The site on this UspA domain-containing protein posed two chemical demands at once: a β-strand offered backbone groups for hydrogen bonding, while the nonpolar side chains around it, bordered by charged helix residues, called for a complementary surface.

Target sequence: MSDNYLIVVGVDGSGGGRRALEWAVREAANRGGTVQAVASWRWDGIESDFVTVGTAAQERNRTVQMLDREIGELTRAVAAPVPVASEVVEGRAAEVLAAAARDADLLVLGSHGHSRFRHTVLGSVSEECVRKATCPVVVIPVPVPARSAAAEPALRG

Starting minibinder, 80 residues: PKVKVEEGDDILILIAELNIKGQEIILANRIPLSMTEEEVDRMLRFFEEIIKQAEGAEEYLKEFRKFEKRVEKFMEKRLQ

This is the structural model for those sequences.
């Protein structure tokens, strides 16, 4: 009765977050489970200075819209739907994700989020999640572009 | 097989780089000394399930069995 498999996945609008979401959905489908897609956001009121009412709400809404878009695009790309819930949480990404995964069976992340290309080394968020999470963590590394600077037909343009 | 174990005084961390159906993943888990036997068993079963899907699964499973013994010895530190 309690083998309902729950995968939490971090989504941040980057290619890494997208690949992580795709992997999580396919894994949940294979297990008959569900996915909770989690996005974090932080409000930097000082750098936004003397903005009017609603600036923090604007940052949250942007995050909600990004998450809805990523889930919607994924639903079109995957042949077998699985239940995907969404959640937007204010806070540091690693703390938000580790807390969200407390009751999950698996946490899935991209390796570097919005950072530049790296080898298979974990990024700061994923490394912190590995040390904090109480469930296993799967990290989807950034693919190394084998020929990103080679001849670039119109395809890359 | 690309398996790495990091051991501290109170924590054991396993990191495995796997290829499953052409997709590279990094599987990582931590096992603190405070973890219950039931939690450890659940973690180890999950690792085994994922490893079985990987290219070179039999070689990874041999490394995994060595890791299981290392976990037993690590957890015995609580008894001393």
């Amino acid at each position: 009765m309690s083998d309902n498999y729950l995968i939490v996945v971090g989504v941040d609008g980057s290619g890494g977050g997208r690949r992580a979401l795709e992997w999580a959905v396919r894994e949940a489908a294979n297990r008959g489970g569900t996915v909770q897609a989690v996005a974090s956001w932080r409000w930097d009121g000082i750098e936004s200075d003397f903005v009017t009412v609603g600036t923090a709400a604007q940052e949250r809404n942007r995050t909600v819209q990004m998450l809805d878009r990523e889930i919607g695009e994924l639903t079109r790309a995957v042949a077998a739907p699985v239940p995907v819930a969404s959640e937007v949480v204010e806070g540091r990404a690693a703390e938000v994700l580790a807390a969200a995964a407390r009751d999950a069976d698996l946490l899935v992340l991209g390796s570097h989020g919005h950072s530049r290309f790296r080898h298979t080394v974990l990024g700061s968020v994923s490394e912190e999640c590995v040390r904090k999470a109480t469930c296993p963590v799967v990290v989807i590394p950034v693919p190394v572009p084998a020929r990103s600077a080679a001849a670039e037909p119109a395809l890359r343009g | 097989p690309k398996v790495k174990v990091e051991e501290g005084d109170d924590i054991l961390i396993l990191i495995a780089e796997l290829n499953i159906k052409g997709q590279e993943i990094i599987l990582a888990n931590r096992i603190p000394l405070s973890m219950t036997e039931e939690e450890v068993d659940r973690m180890l079963r999950f690792f085994e399930e994922i490893i079985k899907q990987a290219e070179g699964a039999e070689e990874y499973l041999k490394e995994f069995r060595k890791f299981e013994k290392r976990v037993e010895k690590f957890m015995e530190k609580r008894l001393q």

Binding was never measured, and all structures and outcomes here came from computational prediction. Each step mutated the best design so far, called the template. At the outset, the binder's third strand paired with target Val137 and Val139, and its first helix lay against target Leu106 and Pro136.

Step 1 made Ala28→Arg in the binder's third strand, where alanine touched target Val130 and shared a backbone hydrogen bond with Val137. Predicted affinity fell sharply. No reliable pose emerged, probably because a long, charged side chain could not fit against this nonpolar patch.

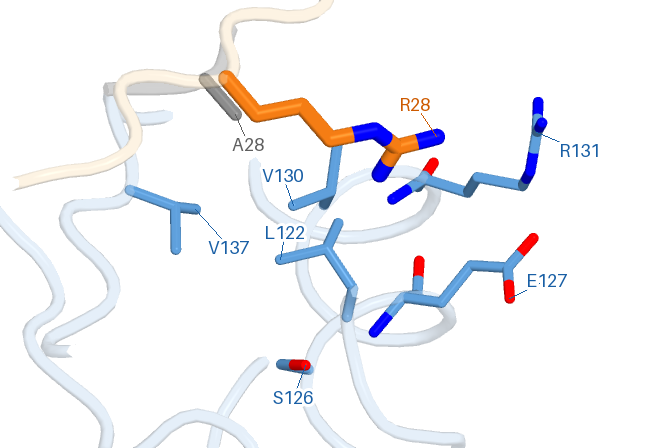
Ala28→Arg overlaid on the template's pose near target Val130 and Val137, with the old side chain gray, the new orange and target residues blue. The close-ups each come from a single predicted structure, whose polar contacts are dashed; a bond that most other predictions lack is treated as absent in the text.

Step 2 tried Ala28→Asp at the same contact with target Val130. The fall in predicted affinity was again large, and the binder could not be placed with confidence. Aspartate is much shorter than arginine, which suggested that burying a charge was a problem alongside size.

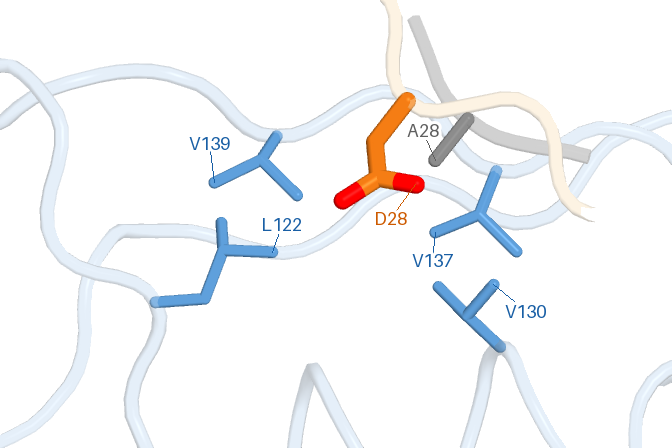
Ala28→Asp beside target Leu122, Val130, Val137 and Val139.

In step 3, Glu24→Lys reversed the charge of a third-strand residue that grazed target Pro141. Predicted affinity fell. Lysine rested against Pro141, while binder Asn29 lost contact with target Pro136, an exchange that did not clearly explain the result.

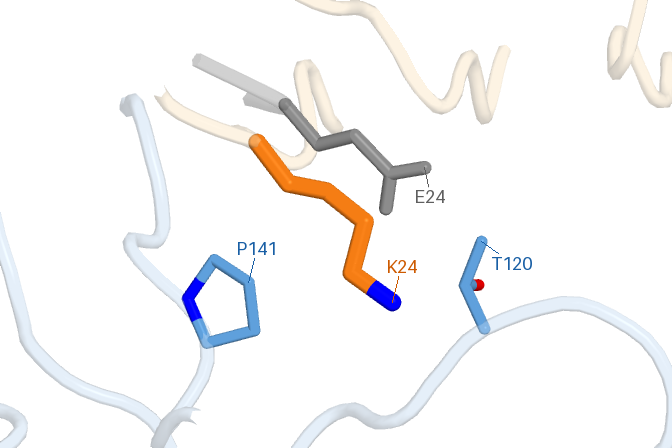
Glu24→Lys near target Thr120 and Pro141.

Step 4 combined Glu24→Lys with Arg30→Ser, farther along the strand. The arginine had leaned on target Arg131 and hydrogen-bonded to the backbone of Arg131 and Ala133. Predicted affinity rose, and both mutations entered the template. Serine bonded to the backbone of target Val130 and Arg131, binder Asn29 gained contacts with target Cys135 and Val137, and binder Phe46 reached target Val138. Comparison with step 3 credited the serine, which plausibly relieved crowding and repulsion between two arginines.

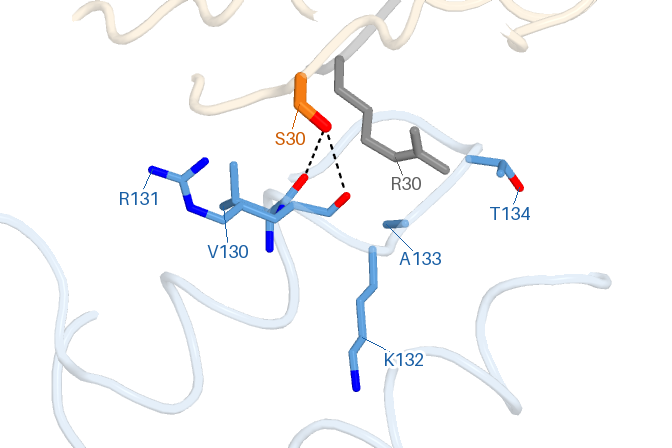
Arg30→Ser beside target Val130, Arg131 and Ala133.

Step 5 paired Ala28→Lys, facing target Val130, with Phe46→Tyr in the first helix, where phenylalanine touched target Arg31, Leu106, Pro136 and Val138. Modelled affinity fell steeply, leaving no dependable pose. Lysine was the likelier cause, given the earlier charges at position 28, but tyrosine was not tested alone.

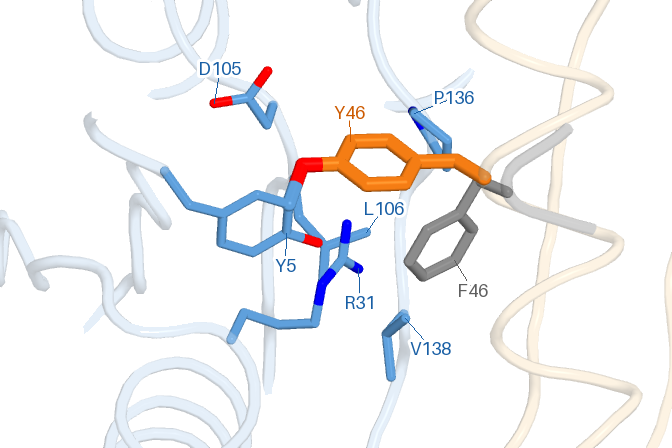
Phe46→Tyr among target Arg31, Leu106, Pro136 and Val138.

Step 6 introduced Ile26→Leu and Asn29→Trp. The isoleucine had paired with target Val139 and touched Pro141; the asparagine had bonded to the backbone of target Cys135 and Val137 and lain against Pro136. Computed affinity fell. Leucine kept the pairing but traded Pro141 for target Thr120, and tryptophan retained only Pro136. Several other contacts loosened, suggesting that either new shape might have shifted the strand.

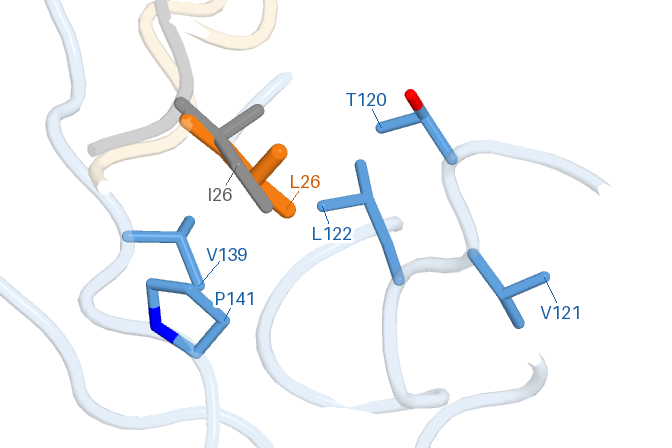
Ile26→Leu near target Thr120, Val139 and Pro141.

Step 7 made Ile25→Val and Arg42→Val. Binder Ile25 had spanned target Trp23, Val138 and Ile140 from the third strand, while the helical Arg42 bonded to the backbone of target Thr134. The pair lowered predicted affinity. Val25 reached only Ile140 and Val42 made no lasting contact, so reduced nonpolar coverage, the missing hydrogen bond or both could have been responsible.

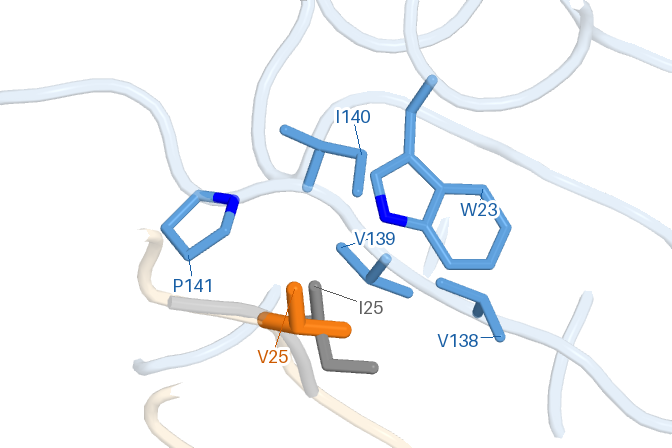
Ile25→Val facing target Trp23, Val138 and Ile140.

In step 8, Ile25→Trp changed the same nonpolar contact, and Leu27→Ile altered a strand residue that brushed target Val137 and Val138. Predicted affinity fell far below the template's. No trustworthy complex was obtained; the indole may have been too bulky, although the two mutations were not separated.

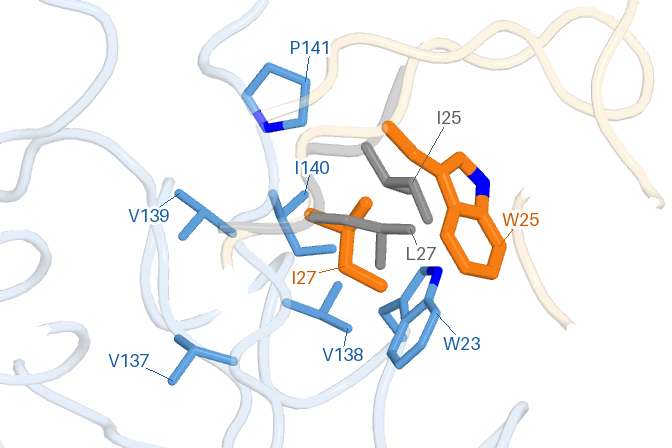
Ile25→Trp and Leu27→Ile near target Trp23, Val137, Val138 and Ile140.

Step 9, Ser30→Gly, removed the side chain from a residue that bonded to the backbone of target Val130 and Arg131. Predicted affinity rose, and glycine was carried forward. It made a backbone-to-backbone hydrogen bond with Val130, while binder Lys24 slipped off target Pro141. Glycine's small size and conformational freedom may have let the two main chains meet more comfortably.

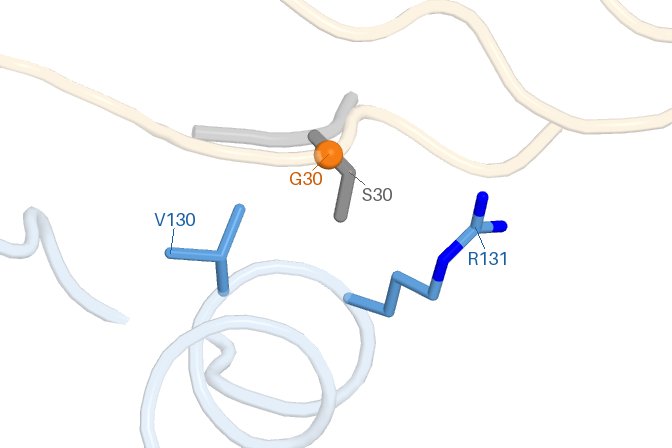
Ser30→Gly beside target Val130 and Arg131.

Step 10 brought together Ile25→Pro, at the contact with target Trp23, Val138 and Ile140, and Met35→Ser, in a loop skimming target Ala133 and Thr134. A large fall in predicted affinity followed. Proline made only glancing contacts, serine had no steady partner, and binder Asn29 lost its hydrogen bonds. Binder Glu6 also approached the like-charged target Glu127. Proline, which lacks a backbone NH and suits strands poorly, was the more plausible cause.

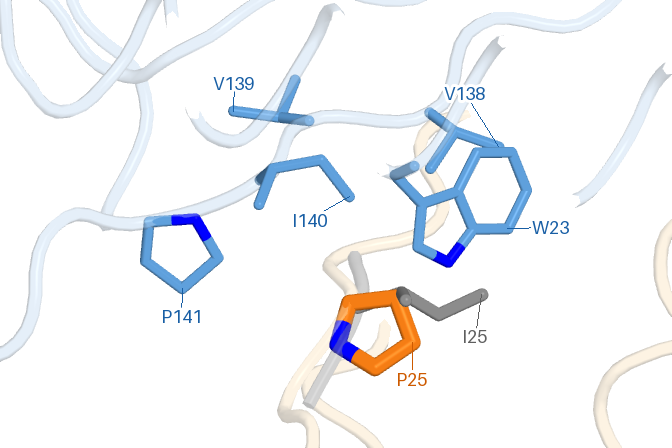
Ile25→Pro opposite target Trp23, Val138 and Ile140.

Step 11 tested Ile25→Thr on that same patch with Glu49→Tyr, replacing the helix residue that formed a salt bridge with target Arg31. Modelled affinity fell. Threonine only brushed the patch, and tyrosine instead touched and hydrogen-bonded to target Glu27. New contacts, including binder Ile50 with target Trp23, apparently did not repay the lost packing and charge pairing.

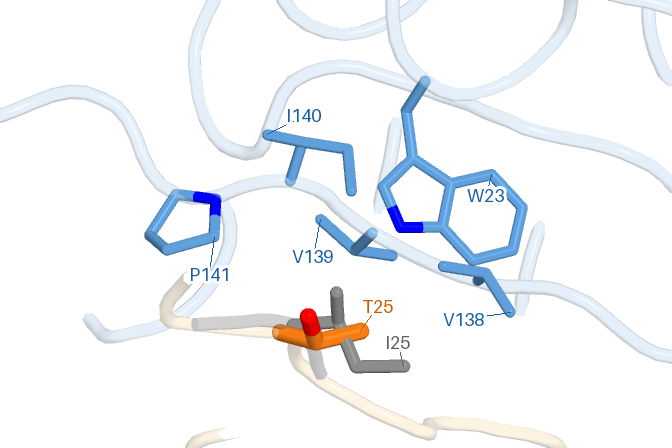
Ile25→Thr near target Trp23, Val138 and Ile140.

Step 12 made Ile11→Pro, where the second strand touched target Arg131, and Asn29→Met, where asparagine bonded to target Cys135 and Val137. Predicted affinity was essentially unchanged. Both new residues made only faint contact, but binder Met35 met target Thr134 and binder Arg42 formed a salt bridge with target Asp105. These gains may have offset the losses, which included some packing by binder Ile26 and Phe46.

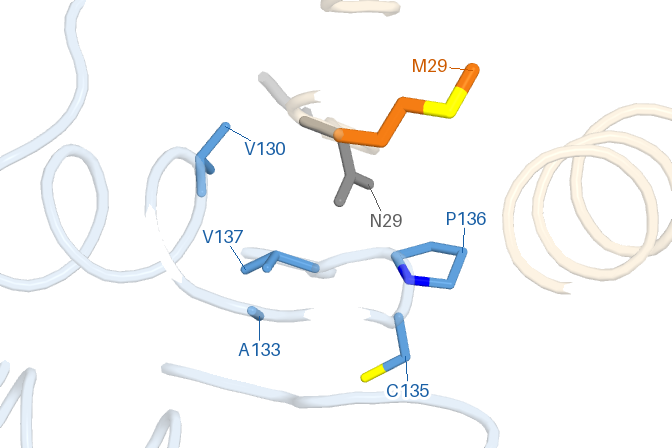
Asn29→Met beside target Val130, Cys135, Pro136 and Val137.

In step 13, Ile13→Val shortened another second-strand contact with target Arg131, and Asn29→Ile replaced the same hydrogen-bonding asparagine. Computed affinity held about level. Valine grazed target Val130, while isoleucine and binder Met43 both lay against target Pro136. Nonpolar contact there perhaps stood in for the hydrogen bonds.

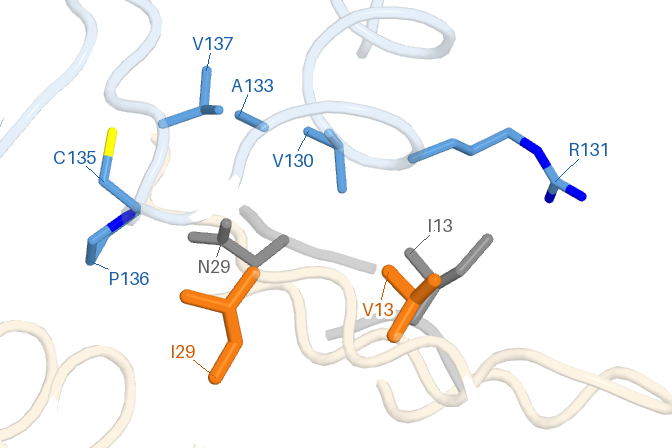
Asn29→Ile and Ile13→Val near target Val130, Arg131 and Pro136.

Step 14 joined Lys4→Phe, at a first-strand position with no stable target contact, to Glu49→Asp, at the salt bridge with target Arg31. Predicted affinity fell. Phenylalanine found no steady partner and aspartate kept the bridge, so these contacts left the result unexplained. Aspartate's shorter reach and weaker preference for helices were possible factors.

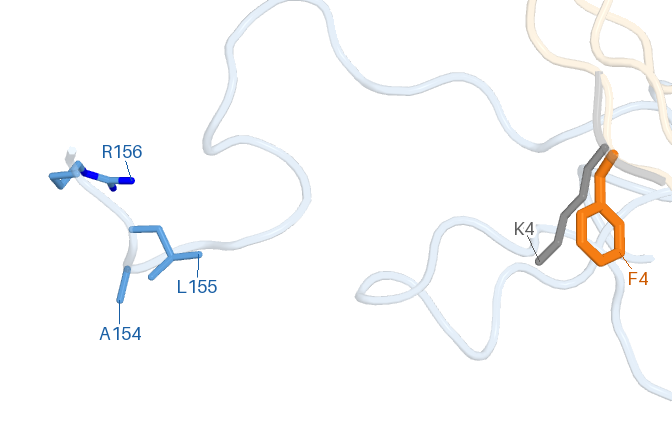
Lys4→Phe with target Ala154, Leu155 and Arg156.

Step 15 applied Ile25→Ser and Ile26→Asp. The first isoleucine had covered target Trp23, Val138 and Ile140, and the second target Leu122, Val139 and Pro141. Predicted affinity fell heavily, and the binder's placement became uncertain. Because neighboring strand residues point in opposite directions, the pair probably stripped nonpolar packing from both faces of the strand.

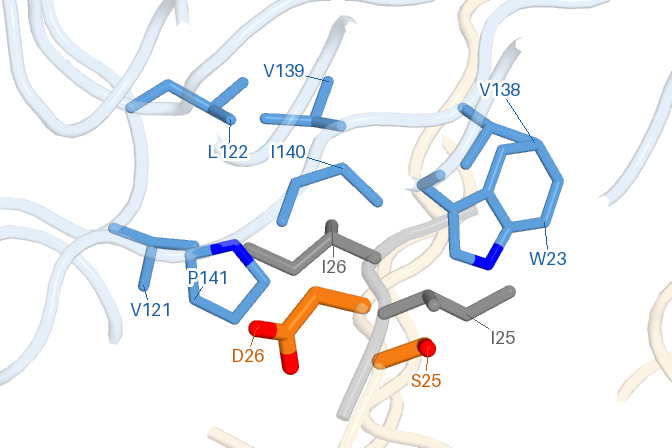
Ile25→Ser and Ile26→Asp overlaid on the template's pose near target Trp23, Leu122, Val139 and Ile140.

Step 16 combined Asn29→Met with Gly30→Phe, changing residues that between them bonded to the backbone of target Val130, Cys135 and Val137. The result was a steep fall in modelled affinity. Methionine made little contact, phenylalanine pressed on target Val130 and Arg131, and binder Ile11 and Ile26 lost packing. Since methionine had been tolerated in step 12, the ring seemed the likelier cause, perhaps by wedging the chains apart.

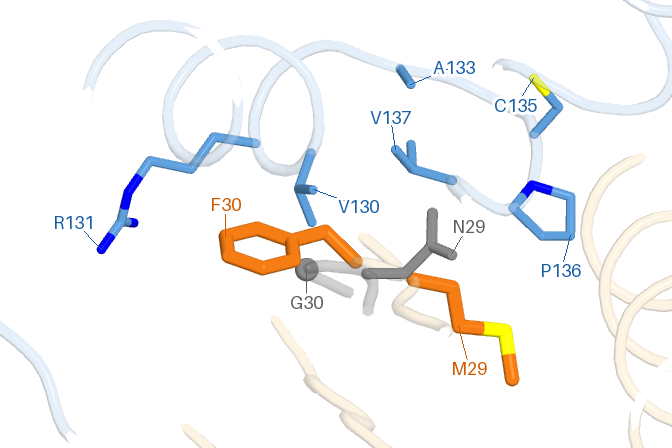
Asn29→Met and Gly30→Phe beside target Val130, Arg131 and Pro136.

Step 17 made Asn29→Leu alone, at the contact with target Cys135, Pro136 and Val137. Predicted affinity scarcely moved. Leucine merely brushed target Val130, and binder Ile26 and Phe46 lost some packing, but binder Arg42 again paired with target Asp105. The asparagine's hydrogen bonds thus appeared replaceable.

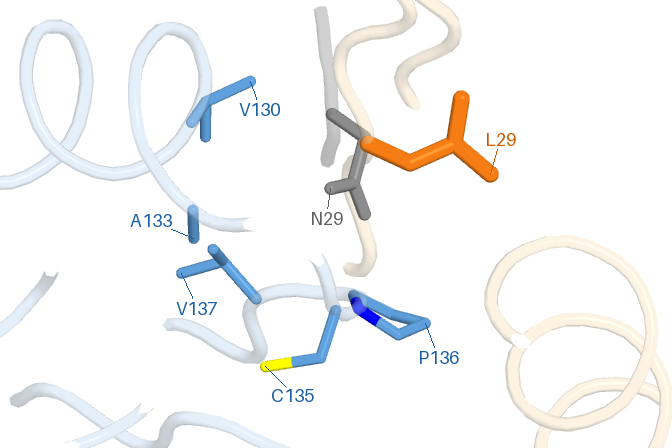
Asn29→Leu near target Val130, Cys135, Pro136 and Val137.

Step 18 paired Ile15→Met, at a second-strand residue lightly touching target Val121 and Leu122, with Ile26→Asp, where isoleucine lay against target Leu122, Val139 and Pro141. Computed affinity fell sharply. Methionine settled on Leu122, while aspartate kept the backbone bond to Val139 but none of the packing. The likeliest reading was that strand pairing could not compensate for a carboxylate in nonpolar surroundings, though neither mutation was isolated.

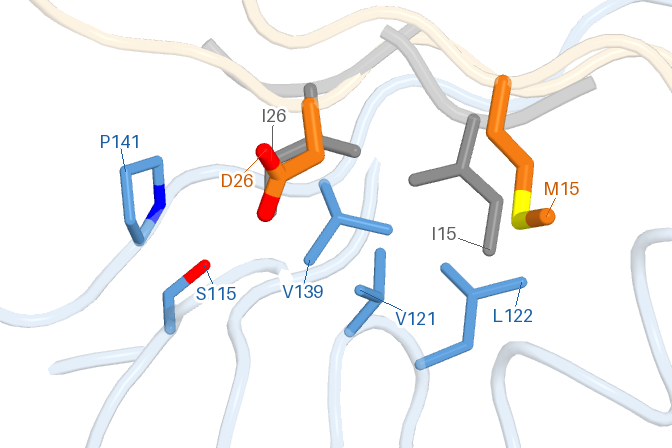
Ile26→Asp and Ile15→Met among target Val121, Leu122, Val139 and Pro141.

The best design was the template from step 9, which differed from the start by Glu24→Lys and Arg30→Gly and had far higher predicted affinity.

Final sequence: PKVKVEEGDDILILIAELNIKGQKIILANGIPLSMTEEEVDRMLRFFEEIIKQAEGAEEYLKEFRKFEKRVEKFMEKRLQ

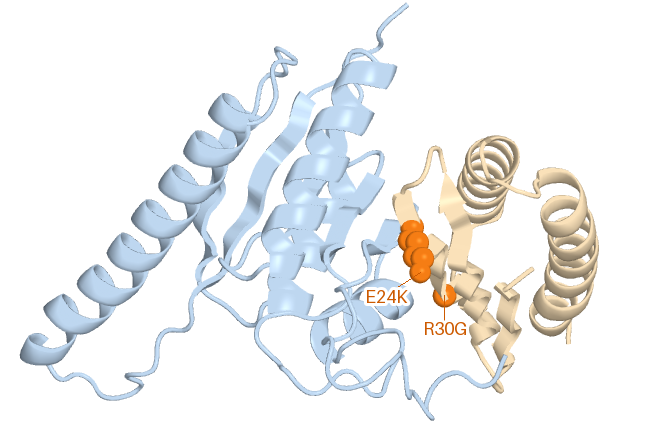
The final complex, with the target pale blue, the binder pale orange and the changes from the start as orange spheres.

Overall, the predictions favored a binder strand paired with target Val137 and Val139, with nonpolar side chains on both faces. Isoleucine suited binder position 25, against target Trp23, Val138 and Ile140, and position 26, against target Leu122, Val139 and Pro141. Every replacement at either lowered predicted affinity, although each came with a second mutation. Near target Val130, small residues were preferred: alanine at binder position 28, and glycine ahead of serine ahead of arginine at 30. Binder Phe46 covered target Leu106, Pro136 and Val138, and binder Glu49 paired with target Arg31; both seemed worth keeping, on less direct evidence.

Binder position 29 was more permissive, accepting asparagine, methionine, isoleucine or leucine, and Lys24 showed no benefit by itself. The predictions argued against charge at binder positions 26 and 28, bulk at 30, and proline, tryptophan or polar side chains at 25.